# Editing an antibody Fv against a Streptomyces YD repeat-containing protein

The starting design was an antibody Fv that had no reliably predicted position on its target, a YD repeat-containing protein from Streptomyces. All structures described here were modelled, and all effects on binding were computed from them rather than measured.

Target sequence: MTEAQWQPTKSRYAVDSEGRIGRVVDRYEGSIYLRPPGGGREWTVPPEELRPPTQAEMREIQVFTTPVPGTTS

Starting design: VH: EVQLVESGGGLVQPGGSLRLSCAASGFTSSSSYTHWVRQAPGKGLEWVASIQPYSGDASYADSVKGRFTISADTSKNTAYLQMNSLRAEDTAVYYCARRAEKGKYPPGLLGYLYYWGQGTLVTVSS VL: DIQMTQSPSSLSASVGDRVTITCRASQSILDYLAWYQQKPGKAPKLLIYSASNLQSGVPSRFSGSRSGTDFTLTISSLQPEDFATYYCQQRSAFQPTRTFGQGTKVEIK

Here is the predicted structure of the unmutated complex.
Amino acid sequence: MTEAQWQPTKSRYAVDSEGRIGRVVDRYEGSIYLRPPGGGREWTVPPEELRPPTQAEMREIQVFTTPVPGTTS
Amino acid sequence: EVQLVESGGGLVQPGGSLRLSCAASGFTSSSSYTHWVRQAPGKGLEWVASIQPYSGDASYADSVKGRFTISADTSKNTAYLQMNSLRAEDTAVYYCARRAEKGKYPPGLLGYLYYWGQGTLVTVSS
Amino acid sequence: DIQMTQSPSSLSASVGDRVTITCRASQSILDYLAWYQQKPGKAPKLLIYSASNLQSGVPSRFSGSRSGTDFTLTISSLQPEDFATYYCQQRSAFQPTRTFGQGTKVEIK
């Protein structure tokens, strides 16, 4: 995926420039709100500080997000 | 030239307070997290705190949570570490650090602390 | 959360020796590990990022590798300027924290 084609849109996973992975949950006043996989406290970064996850990072997300579907609300 | 310069260290009694500054210069962007890492005399490195200067996202090591507060002033490209309720085990050289700047370096490098200041000594003793 | 066990804590070596330093993570951290060199009175210097990538300006005698949760820094032929303390440092993919190993002091024999 080229940098020009990828955008940090809602529901996509993104990686900030510190290497931290989160799911995009909102965009507000020029900042992207990210949530850690599995939930927790959100954090914000400027969109230019984000990139798409690699395949290895996506595999790591899958390991951390899924004990049982439907048991988290 | 990119520089990080810490200041504000000194001698303080247990239970006291001290405010450290990390002044950044020569960066083309001020949007990077600033990190504090400390090193007690003769000991290893310990990450302390970080802040995203525009969003205000801040995080702390458990050893300092509730006692230290990190903040930033984007107009001065400066981060601050307010240290309260100081203990003898907080005695250390405090470094500030940032990642490499985008555009000049490989993307994988940007997740790691590349620029470091010279450190400022905090001594907590009676 | 993630513990980094670095070994040895110190070693003595001669110029020209091959030196190996290891860090073990208590759980998977993928390639999210860096190696730093620190000389007395100086700030740490980044040598290797993402387990095996050599930072620009770092001599090619330094290399890093990963096998599962075991990470290795190798100096293929130790030079006088390499006597220093070395730290591994992990970063989390999901947490803002960073954890350093305890350090390895490399001394002249």
């Amino acid at each position: 995926m080229t940098e020009a084609q990828w955008q940090p849109t809602k529901s996509r996973y993104a990686v900030d420039s510190e290497g931290r992975i989160g799911r995009v949950v909102d965009r507000y006043e020029g900042s992207i709100y990210l949530r850690p996989p599995g939930g927790g406290r959100e954090w914000t970064v400027p969109p230019e500080e984000l990139r798409p996850p690699t395949q290895a990072e996506m595999r790591e997300i899958q390991v951390f997000t899924t004990p049982v579907p439907g048991t988290t609300s | 030239e990119v520089q990080l310069v810490e200041s504000g260290g000194g001698l303080v009694q247990p239970g006291g307070s001290l405010r450290l500054s990390c002044a950044a210069s020569g960066f083309t962007s001020s949007s990077s997290y600033t990190h504090w890492v400390r090193q007690a005399p003769g000991k290893g490195l310990e990450w302390v705190a970080s802040i995203q200067p525009y969003s205000g996202d801040a995080s702390y090591a458990d050893s300092v949570k509730g006692r230290f507060t990190i903040s930033a002033d984007t107009s001065k490209n400066t981060a601050y570490l307010q240290m309260n309720s100081l203990r003898a085990e907080d005695t250390a050289v405090y470094y500030c650090a940032r990642r490499a700047e985008k555009g000049k370096y490989p993307p994988g490098l940007l997740g790691y602390l590349y620029y470091w200041g010279q450190g400022t000594l905090v001594t907590v003793s009676s | 959360d993630i513990q980094m066990t670095q070994s040895p804590s110190s070693l003595s070596a001669s110029v020209g020796d091959r030196v190996t330093i290891t860090c073990r993570a208590s759980q998977s951290i993928l390639d999210y590990l860096a190696w730093y060199q620190q000389k007395p009175g100086k700030a740490p210097k980044l040598l290797i990022y993402s387990a095996s990538n050599l930072q620009s300006g770092v001599p090619s005698r330094f290399s890093g590798s990963r096998s599962g949760t075991d990470f290795t820094l190798t100096i293929s032929s130790l030079q006088p300027e390499d006597f220093a303390t070395y730290y591994c440092q992990q970063r989390s993919a999901f947490q803002p924290t960073r954890t350093f190993g305890q350090g390895t002091k490399v001394e002249i024999k």

Heavy- and light-chain residues carry the prefixes H: and L:, and target residues have none. Numbering runs sequentially along each chain and follows no antibody scheme. Each mutant was compared with the parent sequence, meaning the best design up to that point.

## CDR-L3, CDR-H1 and CDR-H2

L:A93W/L:P96D introduced a bulky aromatic and an acid into CDR-L3, where no contacts could yet be assigned. The mutant ranked worse. Its placement was also uncertain, leaving no structural explanation.

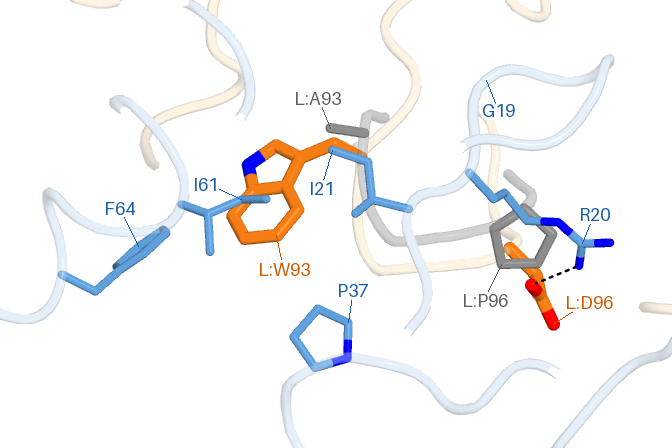
L:A93W/L:P96D with target G19, R20, I21 and P37; in the close-ups, old side chains are gray, new ones orange and target residues blue. Each close-up shows one of several predicted models, with close polar atoms joined by dashes; the discussion ignores those that don't recur across predictions.

H:Y33F/H:D57N removed a hydroxyl from CDR-H1 and a negative charge from CDR-H2, neither with a known partner. The pair was predicted to diminish binding, and no dependable binding mode emerged.

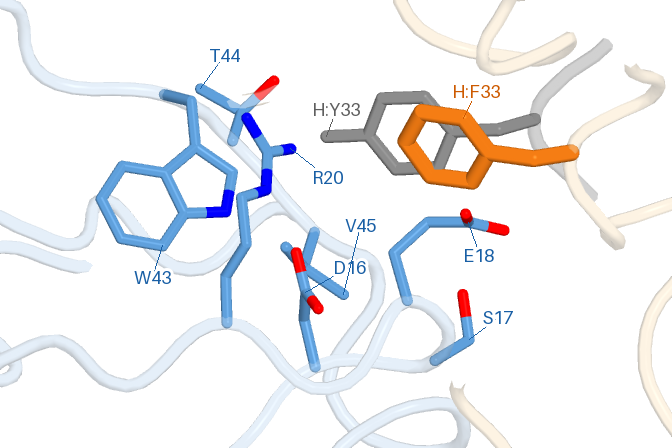
The H:Y33F edit with target S17, E18, R20 and W43.

H:D57N was then tested alone in the same unplaced parent. It ranked worse and remained unplaced. The near-identical size of the amide suggested that the acid's charge or hydrogen-bonding pattern mattered.

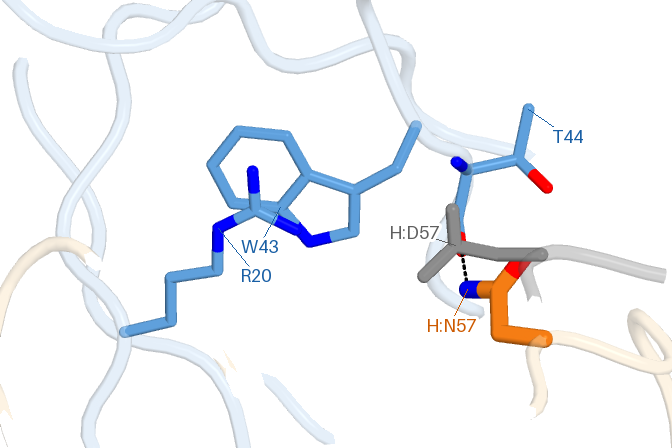
The H:D57N edit with target R20, W43 and T44.

H:D57Q/L:R98K combined a longer amide in CDR-H2 with a different basic residue in CDR-L3, again without established contacts. Predicted binding diminished. The model was too uncertain to show why.

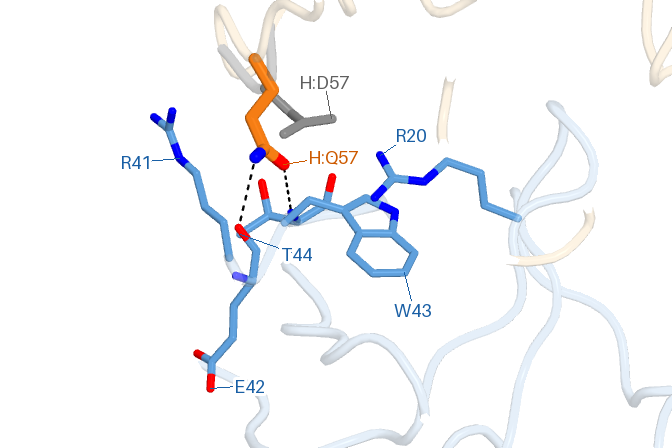
The H:D57Q edit with target R20, R41, E42 and W43.

H:Y54R replaced a CDR-H2 tyrosine, which had no assignable partner, with a long cationic side chain. This mutant ranked better and became the parent sequence. The Fv now had a defined position, with H:R54 lying against P46 and forming a salt bridge with the helical residue E48. A positive charge probably suited this acidic patch.

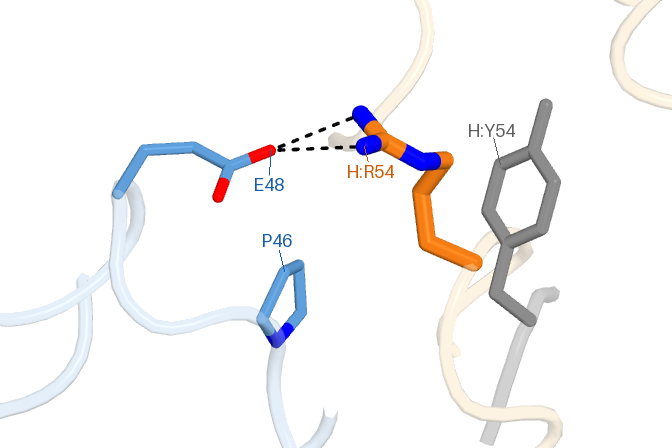
The H:Y54R edit with target P46 and E48.

## Around the target's S17–I21 segment and E60

L:R98Y exchanged the CDR-L3 arginine that formed a salt bridge with E18 for an aromatic residue. It ranked worse, and the Fv could no longer be placed with confidence. Tyrosine cannot supply a countercharge, so the ion pair may have helped anchor this target loop.

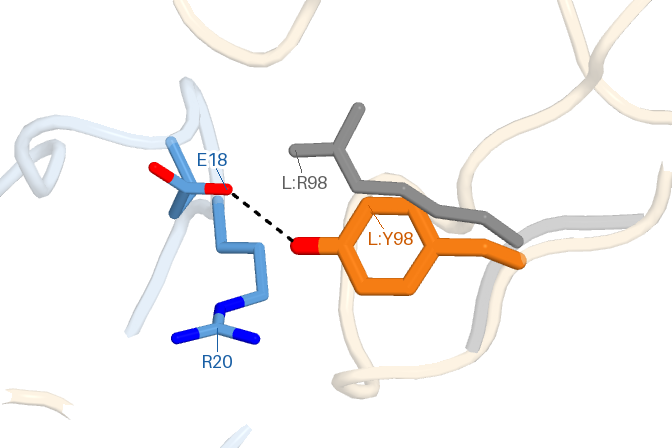
The L:R98Y edit with target E18 and R20.

H:D57N/H:L110N altered an aspartate resting against W43 and a CDR-H3 leucine that grazed S17 and E18. The combination was predicted to diminish binding greatly. No reliable arrangement remained, and the separate effects of losing the acid and the nonpolar side chain could not be resolved.

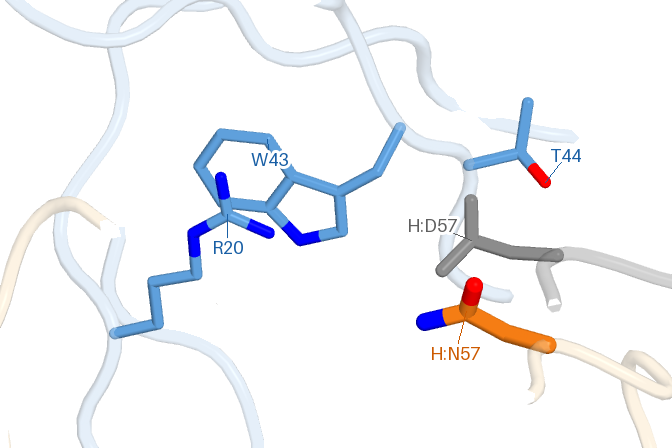
The H:D57N edit with target R20, W43 and T44.

H:R99G removed a CDR-H3 side chain that packed against and hydrogen-bonded to S17 and formed a salt bridge with E49. The mutant ranked worse. Glycine made no persistent target contact, although H:K102 now lay against E49. That contact apparently could not replace an arginine linking the S17 loop to the acidic helix.

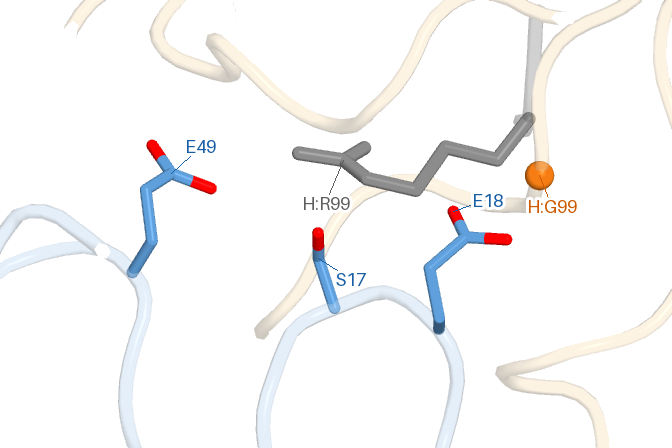
The H:R99G edit with target S17, E18 and E49.

L:L30D/L:R98K changed a CDR-L1 leucine packed against E60 and the arginine paired with E18. It ranked far worse and lost its defined position. Aspartate beside E60 could have been repulsive, and lysine offers fewer hydrogen-bonding options than arginine, but neither edit was tested alone.

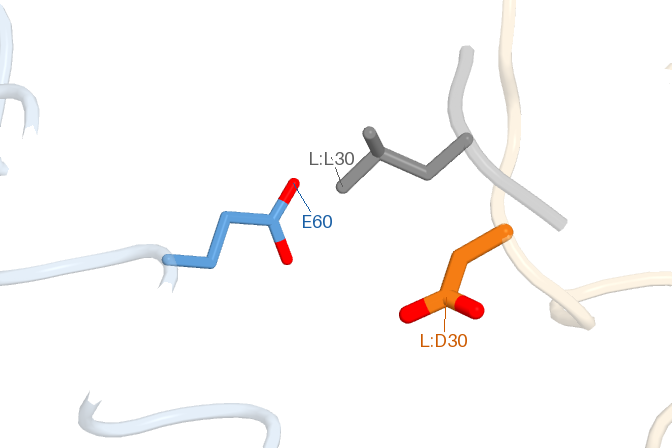
The L:L30D edit with target E60.

H:D57N/L:A93M changed the aspartate beside W43 and a CDR-L3 alanine that contacted I21 through packing and a backbone-to-backbone hydrogen bond. Predicted binding was greatly diminished, with no trustworthy placement. H:D57N had already been unfavorable alone, so the result did not establish that methionine was unsuitable.

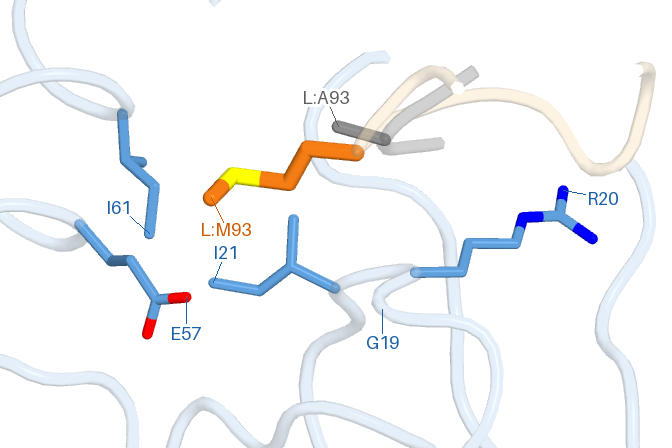
The L:A93M edit with target G19, R20, I21 and E57.

## CDR-H3 and CDR-H2 near W43–E49

H:K102R kept the charge of a CDR-H3 lysine that hydrogen-bonded to the backbone of E48. The mutant ranked worse. Arginine retained that bond and added packing against E49, so the contacts did not explain the outcome.

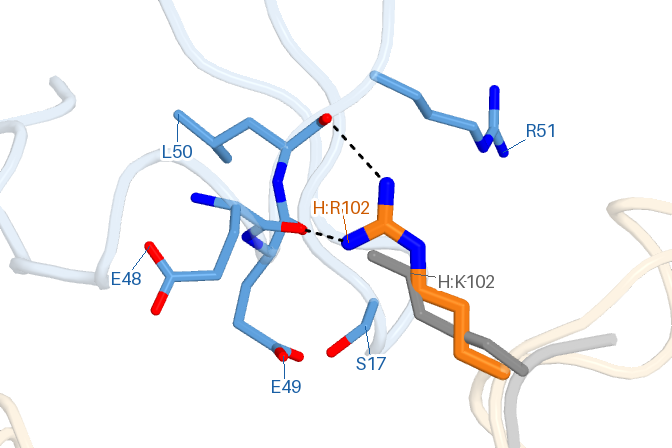
The H:K102R edit with target S17, E48, E49 and R51.

H:D57N/L:R98V removed the charges from the residues contacting W43 and E18, respectively. This pair ranked far worse, and the complex became uncertain. Valine can neither reach as far as arginine nor pair with a carboxylate, though the accompanying edit may also have contributed.

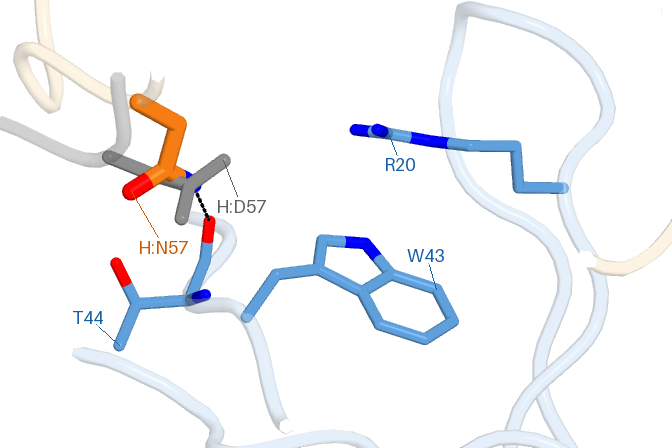
The H:D57N edit with target R20, W43 and T44.

H:S55A removed the hydroxyl from a CDR-H2 serine that hydrogen-bonded to the side chain and backbone of T44 and packed against T44 and V45. The edit was predicted to diminish binding and left the Fv without a secure placement. A small polar group probably helped align the loop with this target strand.

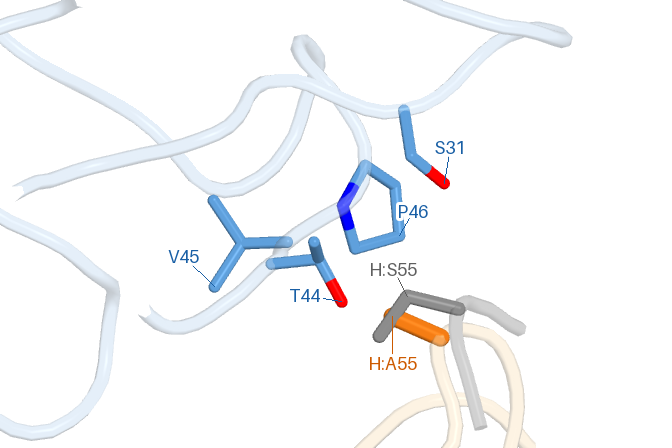
The H:S55A edit with target S31, T44, V45 and P46.

## CDR-L3 and the heavy-chain loops

L:P96E put an acid in place of the CDR-L3 proline lying against R20. It ranked worse. The glutamate formed a salt bridge with R41, but exposed ion pairs often contribute little. Lost proline packing or an extra negative charge near the E18 loop may have outweighed it.

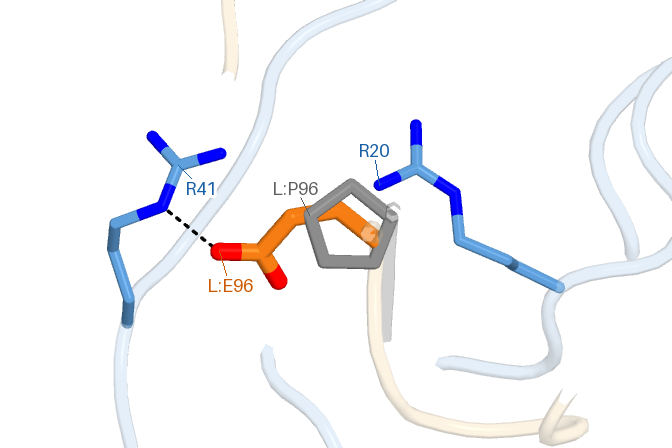
The L:P96E edit with target R20 and R41.

L:A93M/L:P96Q lengthened the alanine against I21 and replaced the proline against R20 with a neutral amide. The mutant was predicted to boost binding, and both edits were carried forward. L:M93 kept the backbone bond and packing with I21 and also reached E60, while L:Q96 packed against and hydrogen-bonded to E18.

Elsewhere, H:R99 gained packing and a salt bridge with E18, and H:Q52 gained a bond to the T44 backbone as H:S55 lost its own. The H:R54–E48 salt bridge and H:S31 packing against E49 also disappeared. Broader packing and fuller engagement of E18 plausibly explained the gain, but neither edit could be credited alone.

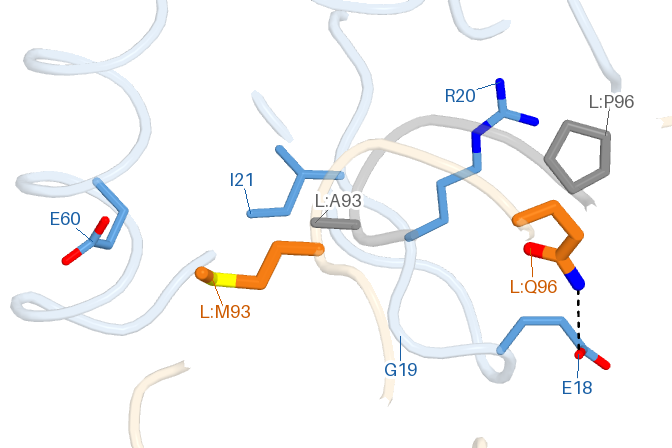
The L:A93M/L:P96Q edits with target E18, R20, I21 and E60.

H:Y112F/L:S92T removed a hydroxyl from a CDR-H3 residue with no lasting target contact and added a methyl to a CDR-L3 serine that only brushed G19. It ranked better and became the parent sequence. Neither position gained a target contact. However, H:Q52 now packed against W43, H:R54 packed against T44, and L:R91 hydrogen-bonded to the G19 backbone, while H:H35 lost a hydrogen bond to E18. The benefit was probably indirect, perhaps arising from how the loops settled.

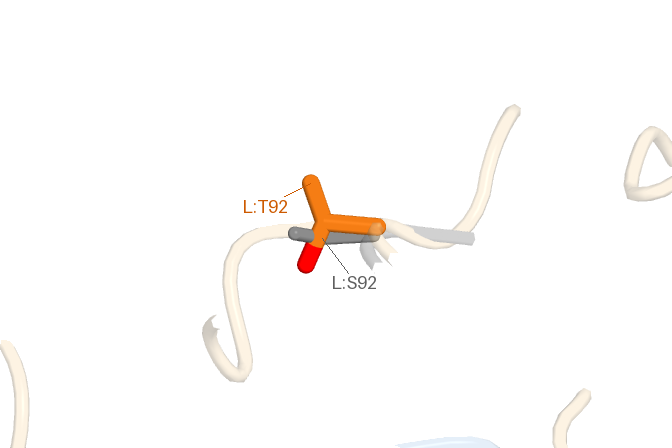
Close-up of the L:S92T edit, with no target residue near enough to be drawn.

H:D57N/H:P107L changed the aspartate, which now formed a salt bridge with R20 besides packing against W43, and a CDR-H3 proline without a stable target contact. The mutant ranked worse. H:N57 kept the W43 packing and hydrogen-bonded to R20 and the backbones of R41 and E42. H:L107 reached R51, and L:M93 gained contact with E57. Packing of H:R54 against T44 and L:L30 against A56 was lost, as was the L:S28–E60 hydrogen bond. The new contacts may not have offset these losses, the missing ion pair and the removal of proline's rigidity.

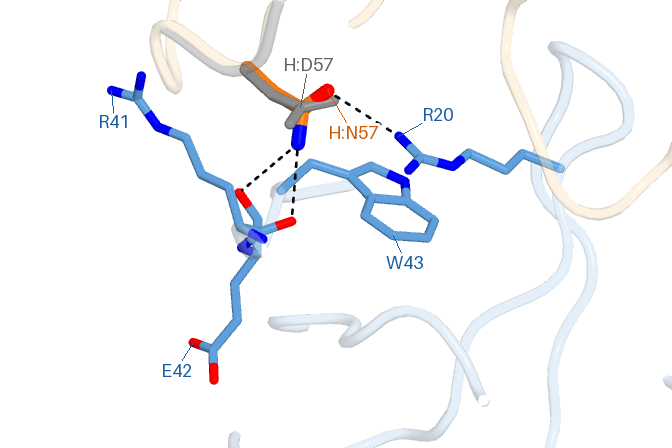
The H:D57N edit with target R20, R41, E42 and W43.

## What the target wants from a binder

The best design carried H:Y54R/H:Y112F/L:S92T/L:A93M/L:P96Q. It ranked far better than the start, and its interface was predicted with moderate confidence.

Final design: VH: EVQLVESGGGLVQPGGSLRLSCAASGFTSSSSYTHWVRQAPGKGLEWVASIQPRSGDASYADSVKGRFTISADTSKNTAYLQMNSLRAEDTAVYYCARRAEKGKYPPGLLGFLYYWGQGTLVTVSS VL: DIQMTQSPSSLSASVGDRVTITCRASQSILDYLAWYQQKPGKAPKLLIYSASNLQSGVPSRFSGSRSGTDFTLTISSLQPEDFATYYCQQRTMFQQTRTFGQGTKVEIK

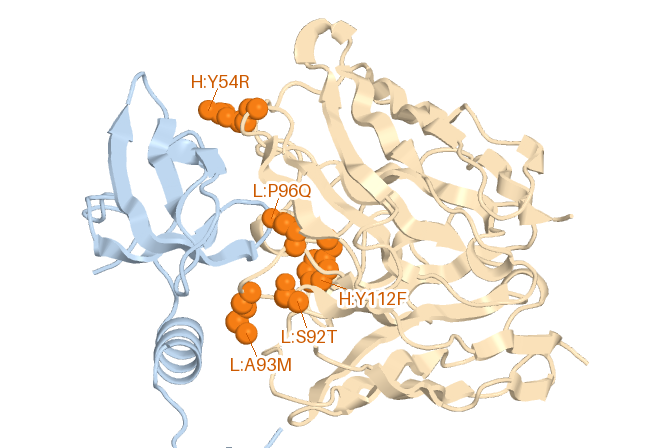
The whole final complex, with the target in pale blue, the binder in pale orange and side chains that differ from the start as orange spheres.

The predictions favored long basic side chains facing E18 and E49. L:R98 formed a salt bridge with E18, H:R99 paired with both acids, and single edits removing either arginine ranked worse. The surrounding S17–I21 segment also accepted backbone hydrogen bonds from H:G111 and L:M93, and packed against the neutral L:Q96.

Along W43–P46, the models favored arginine at H:54, a small hydroxyl-bearing residue at H:55 and aspartate at H:57, opposite R20. H:R54 ended up hydrogen-bonded to S31 and T44 and packed against T44 and P46, so its value probably went beyond its earlier pairing with E48.

The A56–F64 helix and nearby I21 were covered by largely nonpolar side chains: L:L30, L:M93 and L:F94. The phenylalanine contacted I21, P37, E60, I61 and F64, although no alternative was tested there.

The predictions argued against neutralizing H:D57, since every mutant that did so ranked worse, and against acids at L:96 and, less certainly, L:30. They also preferred lysine to arginine at H:102, showing that an added contact did not by itself make a better design.